# A Minibinder at the Surface of HigA

The surface we are looking at belongs to HigA, an addiction module antidote protein from Pseudomonadota. The patch covered by our 94-residue minibinder took in an N-terminal loop and several helices, mixing methionines, leucines and aromatic rings with charged side chains. Two binder helices lay against it.

The target sequence: MKNLEALHPGMVLKTMFLEPLKLSVYRVAKDIHVPQTRLSQIIAGERAITPDTALRLSKYFGLEEIFWLELQAVYDLAKQKALMKEELDAIQPFQPKNL

The starting binder: DRERERDEREEINREIAEDVIRKFVKQEAKFFKRSGLSPRDVYRFRRKHLRRLFRKFFGEEEVDELIREFLRRFREFFGDDEDFDFDEDDFDFQ

Here is the predicted structure of the unmutated complex.
Amino acid sequence: MKNLEALHPGMVLKTMFLEPLKLSVYRVAKDIHVPQTRLSQIIAGERAITPDTALRLSKYFGLEEIFWLELQAVYDLAKQKALMKEELDAIQPFQPKNL
Amino acid sequence: DRERERDEREEINREIAEDVIRKFVKQEAKFFKRSGLSPRDVYRFRRKHLRRLFRKFFGEEEVDELIREFLRRFREFFGDDEDFDFDEDDFDFQ
């Protein structure tokens, strides 16, 4: 089965920022001083947005510093939960009255 | 089973979409304050792109629902601003 496409942070970057503002990946990468391939891979959903890239993008677009990291975290958790559902279901929450 | 997996993915994408909505309402409120653009122009600009984004992941009825949620939250920030003309929009609050 092919994976259903998830709403990843790179799609948000492309559709909500680059396309509306008519910015190329080349122009953004140059302006925030990162390799163009890093942004291309992020937009393709192949690379996570790390704290370093997140800060540069947030500064560049005038966003809160946490904007991209929170979006990435929501995506990462959704993806990870799908991968390990049975393992998570096997973990019993700590029960304080057993102390 | 495929139906269960589809339902789970839709719920996950819905959670992400709602987070996107909250983030853009917050950011557009700040952007408007700095830019001098009307709330109507900001809403129309962002609605267009949110709709384009959500159509990749949701059916038309669900996209419409998400856009109404965006409008509702956006209105809460601006109140009943007279520059915000509901008669010109594709969506009706009623």
């Amino acid at each position: 089965m092919k994976n259903l496409e998830a709403l990843h942070p790179g799609m948000v970057l492309k559709t909500m920022f680059l396309e509306p503002l008519k910015l190329s990946v080349y122009r953004v990468a140059k302006d925030i001083h990162v390799p163009q391939t890093r942004l291309s891979q992020i937009i393709a959903g192949e690379r996570a947005i790390t704290p370093d890239t997140a800060l540069r993008l947030s500064k560049y677009f005038g966003l809160e510093e946490i904007f991209w990291l929170e979006l990435q975290a929501v995506y990462d958790l959704a993806k990870q939960k799908a991968l390990m559902k049975e393992e998570l279901d096997a973990i019993q929450p700590f029960q304080p009255k057993n102390l | 089973d495929r139906e269960r997996e589809r339902d789970e993915r839709e719920e996950i994408n819905r959670e992400i979409a709602e987070d996107v909505i909250r983030k853009f309402v917050k950011q557009e409120a700040k952007f408007f304050k700095r830019s001098g653009l009307s709330p109507r122009d900001v809403y129309r600009f962002r609605r267009k792109h949110l709709r384009r984004l959500f159509r990749k992941f949701f059916g038309e009825e669900e996209v419409d629902e998400l856009i109404r949620e965006f409008l509702r939250r956006f209105r809460e920030f601006f109140g009943d601003d007279e520059d915000f003309d509901f008669d010109e929009d594709d969506f009706d609050f009623q």

All the structures and binding outcomes here came from computation, and none was measured. At each step, a script made one or more replacements in the incumbent, the best binder so far.

## The two contact helices

We began with p.Glu15Arg + p.Ile16Lys, in the binder's first helix. Glu15 had grazed target Lys81, while Ile16 had rested against target Leu7 and Tyr75. For predicted binding, the pair was very harmful. No reliable pose emerged. Placing a charge among nonpolar side chains may have been costly, although the two replacements were not separated.

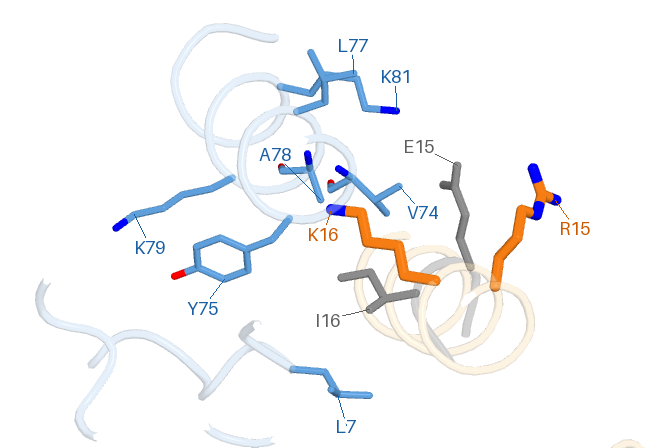
Here p.Glu15Arg + p.Ile16Lys is overlaid on the incumbent's pose near target Leu7, Tyr75 and Lys81, with old side chains gray, new ones orange and target residues blue. These views use one predicted model apiece and draw its polar contacts as dashes; only those that persist from model to model count as bonds in the text.

Next came p.Leu50Glu, in the second helix, where the leucine had leaned on target Met16. Swapping in glutamate left a far weaker predicted binder, with no dependable placement. The methionine probably needed a nonpolar neighbor, since a carboxylate is expensive to strip of water.

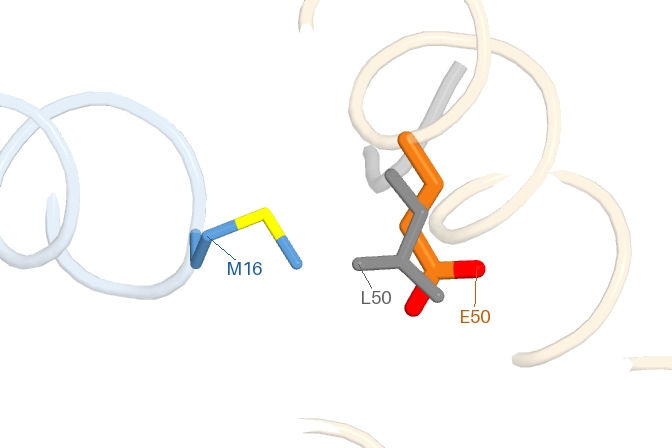
The replacement p.Leu50Glu is shown beside target Met16.

The third step was p.Asn13Trp + p.Gln27Ile + p.Lys30Asn + p.Phe57Tyr. Asn13 and Gln27 had hydrogen-bonded to the target backbone at Leu7 and Glu64, respectively. Lys30 had paired with target Glu64, and Phe57 had covered target Glu5, Ala6, Leu7 and Met11. So here was the deal with this variant: it was predicted to bind far worse. Its pose was uncertain, though removing both amides plausibly cost their hydrogen bonds.

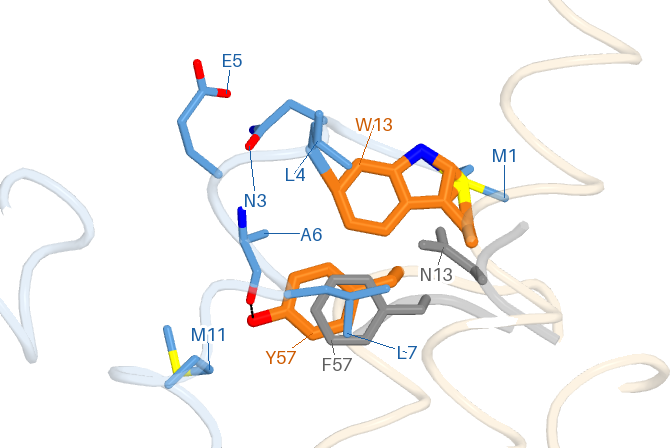
This view shows p.Asn13Trp + p.Phe57Tyr with target Glu5, Ala6, Leu7 and Met11.

Then came p.Ile12Leu + p.Phe24Leu + p.Arg46Ile + p.Leu50Phe. Ile12 had touched target Ala78, Phe24 had nestled among target Val12, Met16, Phe17 and Phe67, and Arg46 and Leu50 had both met that same methionine. Edited this way, the binder was expected to bind much less strongly. No convincing complex formed, perhaps because so much was reshaped around target Met16 at once.

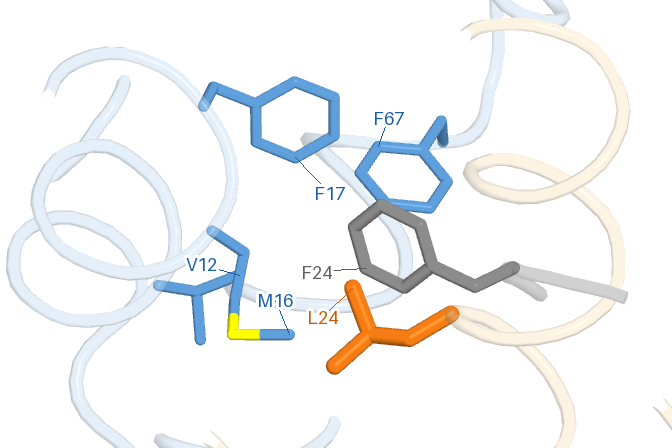
Target Val12, Met16, Phe17 and Phe67 surround p.Phe24Leu.

Step five was p.Glu15Lys + p.Ile16Thr + p.Phe24Ile + p.Lys30Tyr. The old residues had met, respectively, target Lys81 (faintly), Leu7 and Tyr75, the cluster around Phe17, and Glu64. The likely effect was weaker binding, by the model's account. Tyr30 hydrogen-bonded to target Glu64, but Lys15 found no lasting partner, Thr16 shifted to target Leu4, and Ile24 kept only target Met16. Binder Phe54 also lost target Leu7. Poorer hydrophobic coverage may have outweighed the new bond.

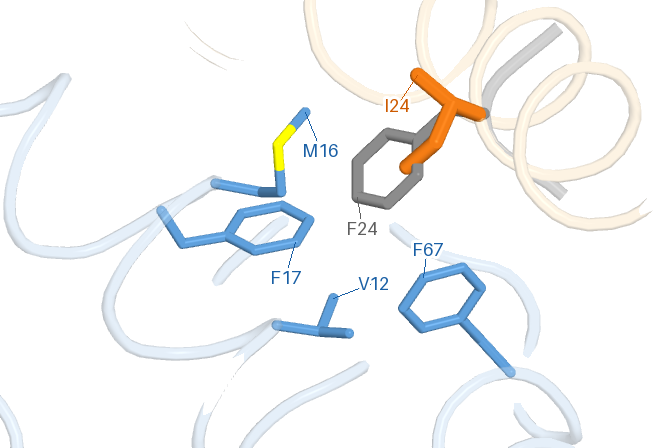
The replacement p.Phe24Ile appears with target Val12, Met16, Phe17 and Phe67.

With p.Asn13Phe + p.Arg34His, we changed the asparagine bonded to the backbone of target Leu7 and a loop arginine that had brushed target Gly62. For modelled binding, this was severely harmful, and the binder could not be placed reliably. A phenyl ring cannot reproduce an amide's hydrogen bond, which made position 13 the natural suspect.

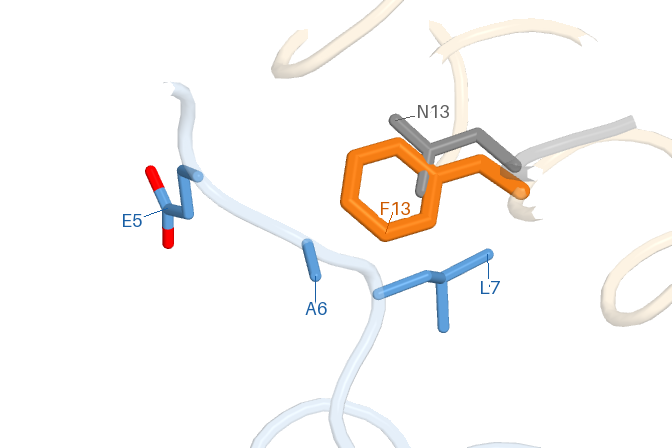
Here p.Asn13Phe is overlaid on the incumbent's pose beside target Glu5, Ala6 and Leu7.

Step seven combined p.Arg4Asp + p.Ile16Val + p.His49Asn + p.Phe57Val. Arg4 had sat near the like charge of target Lys85, Ile16 against target Leu7 and Tyr75, His49 against target Met16 and Pro20, and Phe57 across the target's N-terminal loop and Met11. Swapping these in left a much weaker predicted binder. With no trustworthy pose, contacts could not explain why. The starting design remained the incumbent.

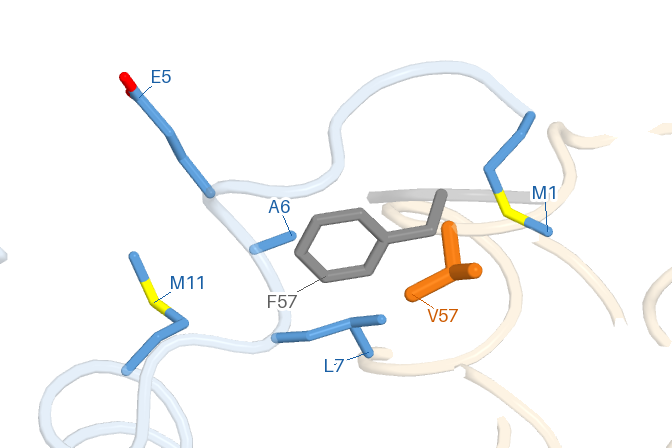
The replacement p.Phe57Val is drawn with target Glu5, Ala6, Leu7 and Met11.

## Along the first helix

The next step took p.Ile16Val alone, trimming a carbon from the side chain against target Leu7 and Tyr75. Here was the deal: it was predicted to bind better, and it became the incumbent. Valine kept both partners, while binder Glu8 reached target Ala82 and binder Ile12 reached target Tyr75. Binder Gln27 and Arg46 lost their packing against target Phe67 and Met16, respectively. The smaller residue may have let this end of the helix settle closer.

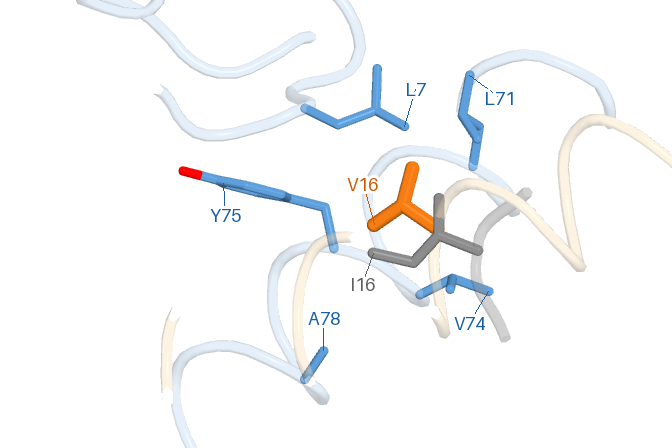
This view shows p.Ile16Val near target Leu7, Leu71, Val74 and Tyr75.

One turn away, p.Ile12Met changed a residue now lying against target Tyr75, Ala78, Lys79 and Ala82. So edited, the binder was expected to bind about as strongly, and the incumbent stayed. Methionine kept all those partners but Ala82, which binder Glu8 also lost. A flexible hydrophobic chain apparently served about as well as a branched one.

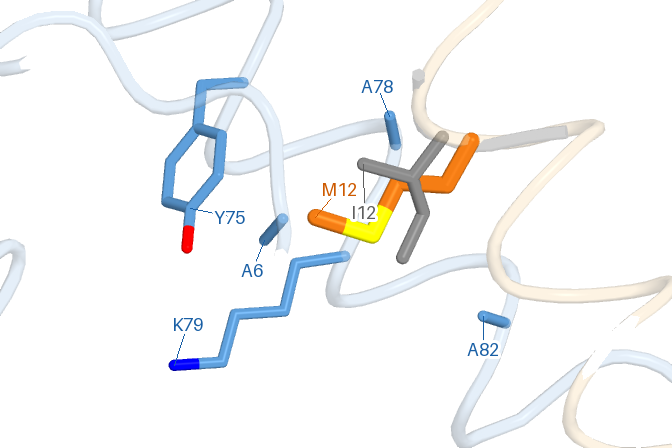
Target Tyr75, Ala78, Lys79 and Ala82 are shown around p.Ile12Met.

Then came p.Lys23Gly. The lysine had stretched along target Phe67, Glu70 and Leu71, forming a salt bridge with the glutamate. The predicted effect was that binding got far weaker, with no credible pose. Glycine offers neither packing surface nor charge, and it may also have loosened the helix.

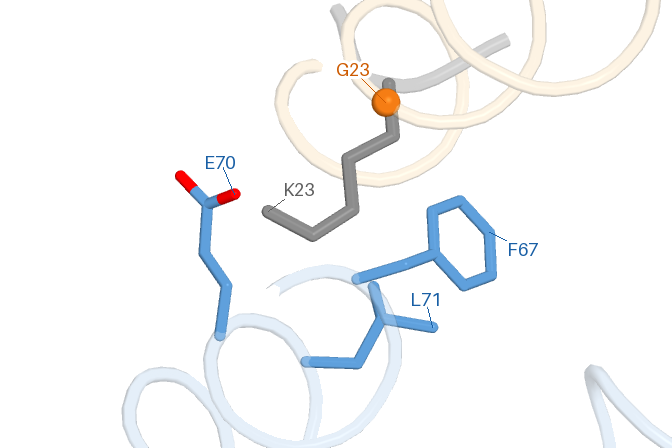
The replacement p.Lys23Gly appears beside target Phe67, Glu70 and Leu71.

Step eleven paired p.Ile12Trp + p.Leu53Ala. Ile12 had faced the target helix around Ala78, and Leu53 had spanned target Leu7, Met11, Thr15 and Met16. For computed binding, the pair was very damaging, and the complex was left unresolved. Tryptophan might have crowded one site, alanine might have hollowed out the other, or both.

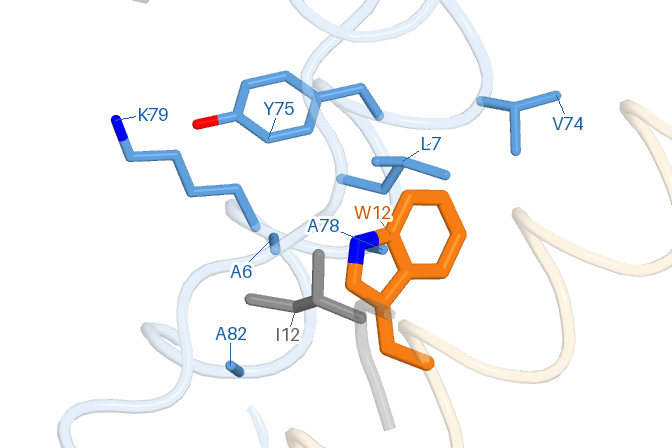
Here p.Ile12Trp is drawn with target Tyr75, Ala78, Lys79 and Ala82.

## The target's loops and neighboring helices

Next was p.Arg9Asn. The arginine had touched target Leu4 and Ala6 and hydrogen-bonded to the backbone of that leucine. Swapping in asparagine left a stronger predicted binder, which became the incumbent. The hydrogen bond survived, and the packing now involved target Glu5 and Ala6. Perhaps a shorter, uncharged side chain fitted this loop more comfortably.

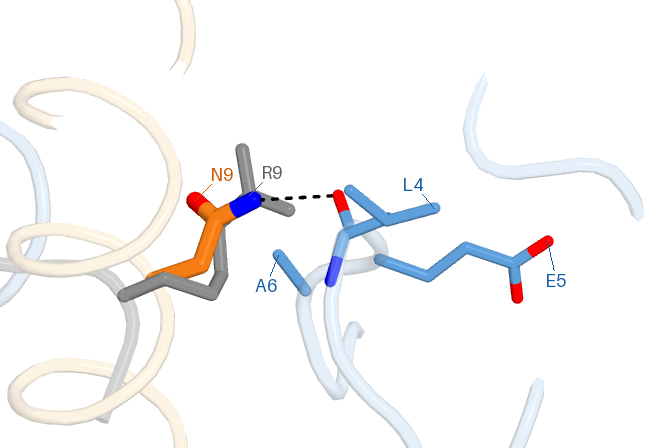
Target Leu4, Glu5 and Ala6 lie alongside p.Arg9Asn.

We then had p.Ile12Arg + p.Glu15Lys + p.Phe24Tyr + p.Leu53Asn. Ile12 had met target Tyr75, Ala78 and Lys79, and Glu15 had formed a salt bridge with target Lys81. Phe24 and Leu53 had covered the nonpolar patch around target Met16. The deal with this variant was that it bound far worse in the model, without a settled pose. Positive charges near target lysines and polar groups on an oily surface could each have contributed.

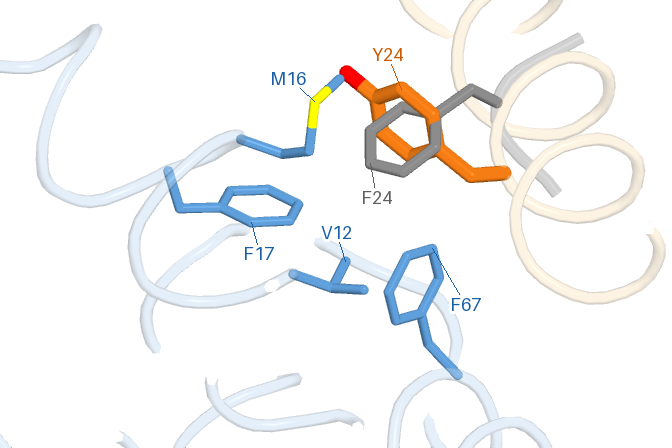
Here p.Phe24Tyr is overlaid on the incumbent's pose among target Val12, Met16, Phe17 and Phe67.

Step fourteen was p.Asn9Leu + p.Gln27Asn + p.Arg34His + p.His49Asn. Asn9 had bonded to the backbone of target Leu4, Gln27 had touched target Leu63, Arg34 had skimmed target Gly62, and His49 had met target Met16 and Pro20. With these replacements, the binder was expected to bind more strongly, and all were carried forward.

Leu9 gave up the hydrogen bond but lay along target Leu4, Glu5 and Ala6. Asn27 contacted target Leu63, Glu64 and Phe67, hydrogen-bonding to the glutamate's backbone and side chain. His34 had no consistent partner, and Asn49 kept the histidine's neighbors. Elsewhere, target Val12 traded binder Leu53 for Phe24, binder Phe45 reached target Pro20, and binder Arg52 paired with target Glu19. A closer fit to both target loops may have helped, though no single replacement could be credited.

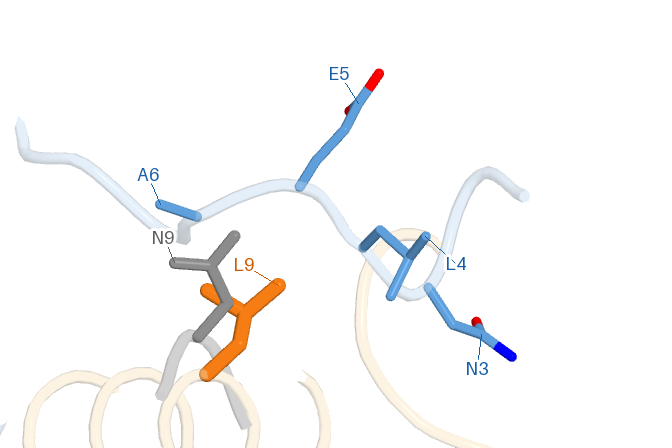
The replacement p.Asn9Leu is shown with target Asn3, Leu4, Glu5 and Ala6.

Then came p.Lys23Leu + p.Phe57Val. Lys23 had lain along target Phe67 and Leu71 and paired with target Glu70, while Phe57 had covered target Glu5, Ala6, Leu7 and Met11. The predicted effect was that binding got stronger, giving a new incumbent. Leu23 kept the packing without the salt bridge, and Val57 released only target Ala6. Binder Leu53, Phe54 and Lys56 gained target Val12, Leu7 and Met11, respectively, though Lys56 lost a hydrogen bond to target Thr15. Set beside the glycine result, this suggested that position 23 needed nonpolar bulk more than charge.

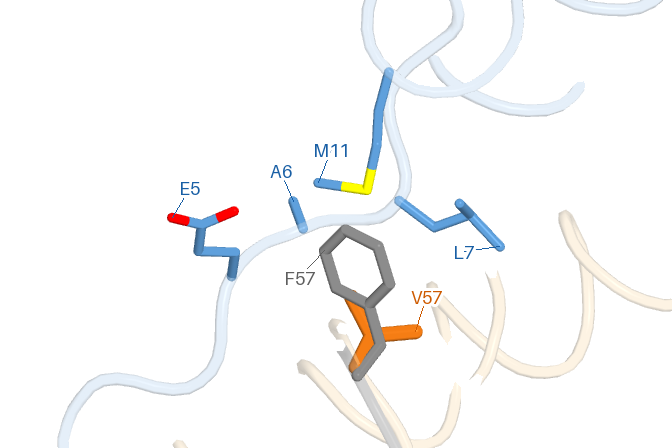
This view shows p.Phe57Val against target Glu5, Ala6, Leu7 and Met11.

## Around target Met16 and Glu70

Step sixteen was p.Arg22Glu + p.Phe24Val + p.Lys30Glu + p.Leu53Phe. Arg22 had formed a salt bridge with target Glu70, and Lys30 had grazed the target loop around Glu64. Phe24 and Leu53 had shared target Val12 and Met16, among other neighbors. For predicted binding, the combination was deeply harmful, leaving no reliable pose. The new glutamates may have repelled the target's own, and the resized hydrophobic residues may have fitted poorly.

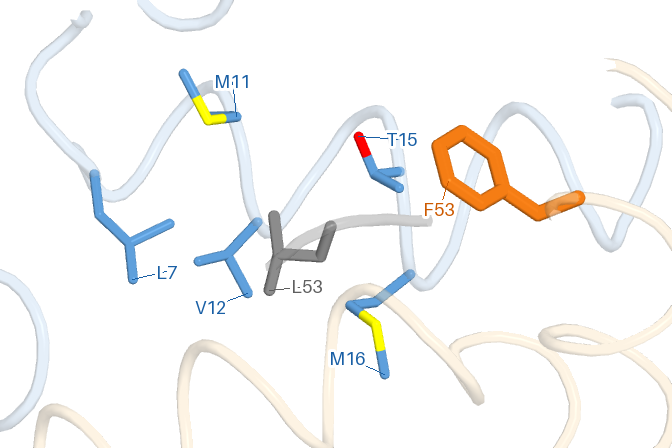
Here p.Leu53Phe is overlaid on the incumbent's pose near target Leu7, Met11, Val12, Thr15 and Met16.

Next, p.Arg46Val changed an arginine that had hydrogen-bonded to the backbone of target Met16. Swapping in valine left a roughly equal predicted binder, so the incumbent stayed. Valine only brushed the methionine, suggesting that this hydrogen bond had added little.

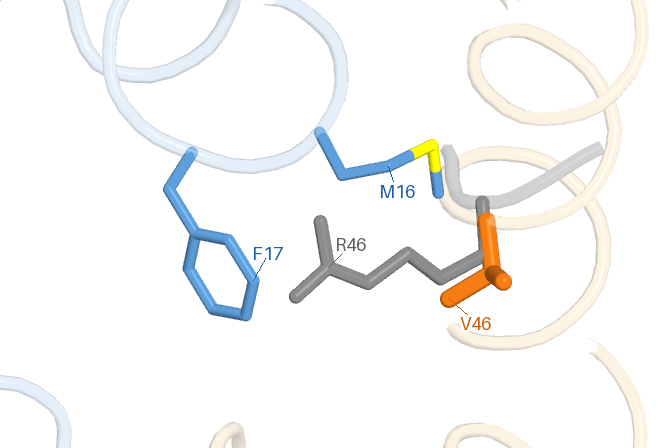
Target Met16 and Phe17 appear beside p.Arg46Val.

Then we had p.Glu15Asp + p.Asp19Gly + p.Phe24Leu + p.Lys30Leu. Glu15 had met target Ala78 and Lys81, and Asp19 had touched target Val74 and the like-charged Glu70. Phe24 had filled its hydrophobic cluster, while Lys30 had skirted the target's Glu64 loop. Edited this way, the binder was expected to bind about as strongly, and the incumbent stayed. Asp15 kept the salt bridge to target Lys81, Gly19 and Leu30 made only glancing contact, and Leu24 retained just target Phe17 and Phe67. Relief of charge repulsion might have offset lost packing.

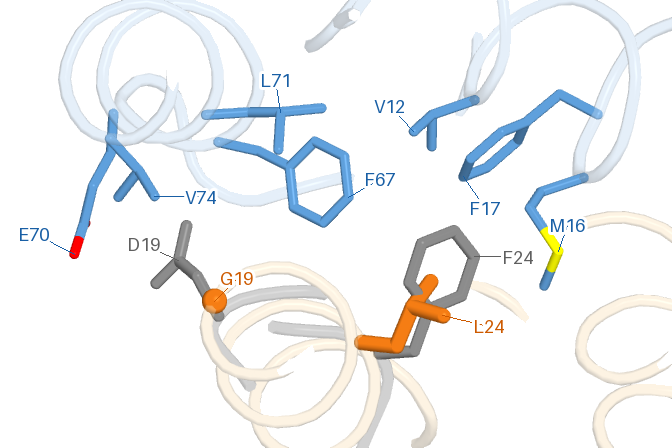
This view shows p.Asp19Gly + p.Phe24Leu with target Phe17, Phe67, Glu70 and Val74.

With p.Val20Ala, we shortened a side chain that had lightly touched target Val12 and Leu71. So edited, the binder was predicted to bind roughly as well, and the replacement was not kept. Alanine still grazed target Leu71, while binder Arg46 lost its hydrogen bond to target Met16. The valine's extra bulk apparently mattered little.

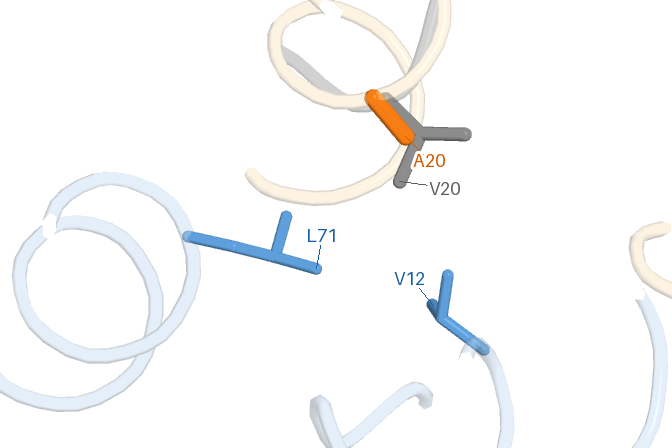
The replacement p.Val20Ala is drawn with target Val12 and Leu71.

## The whole interface

The best design was the incumbent from step fifteen, predicted to bind far better than the start and modelled with a confident interface. Relative to the start, it carried p.Arg9Leu + p.Ile16Val + p.Lys23Leu + p.Gln27Asn + p.Arg34His + p.His49Asn + p.Phe57Val.

Its sequence: DRERERDELEEINREVAEDVIRLFVKNEAKFFKHSGLSPRDVYRFRRKNLRRLFRKVFGEEEVDELIREFLRRFREFFGDDEDFDFDEDDFDFQ

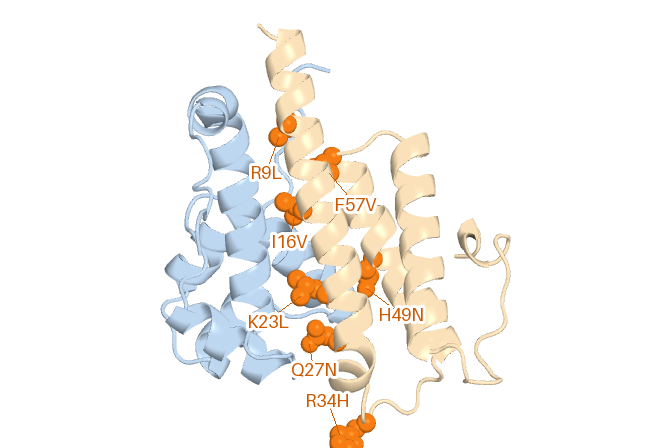
The whole final complex shows the target in pale blue and the binder in pale orange, with side chains that differ from the start as orange spheres.

So what did HigA want? The predictions favored well-fitted, mostly medium-sized hydrophobic residues. On the binder's first helix, that meant isoleucine or methionine at 12 near target Ala78, valine at 16 against target Leu7 and Tyr75, and leucine at 23 along target Phe67 and Leu71. Phenylalanine at 24 reached across the cluster around target Phe17, although leucine was tolerated in one combination. On the second helix, Leu50, Leu53 and Val57 covered the patch formed by target Leu7, Met11 and Met16.

At the target's loops, the favored designs had an uncharged residue at binder position 9 and asparagines at 13 and 27 to hydrogen-bond with the backbone. Binder Glu15, Arg22, Lys26 and Arg52 supplied complementary charges, while positions 20 and 46 accepted smaller residues.

The predictions argued most directly against glutamate at 50 and glycine at 23. Less directly, because these came in combinations, they disfavored aromatic rings at 13, positive charge at 12, 15 or 16, and small, polar or bulky substitutes for binder Leu53.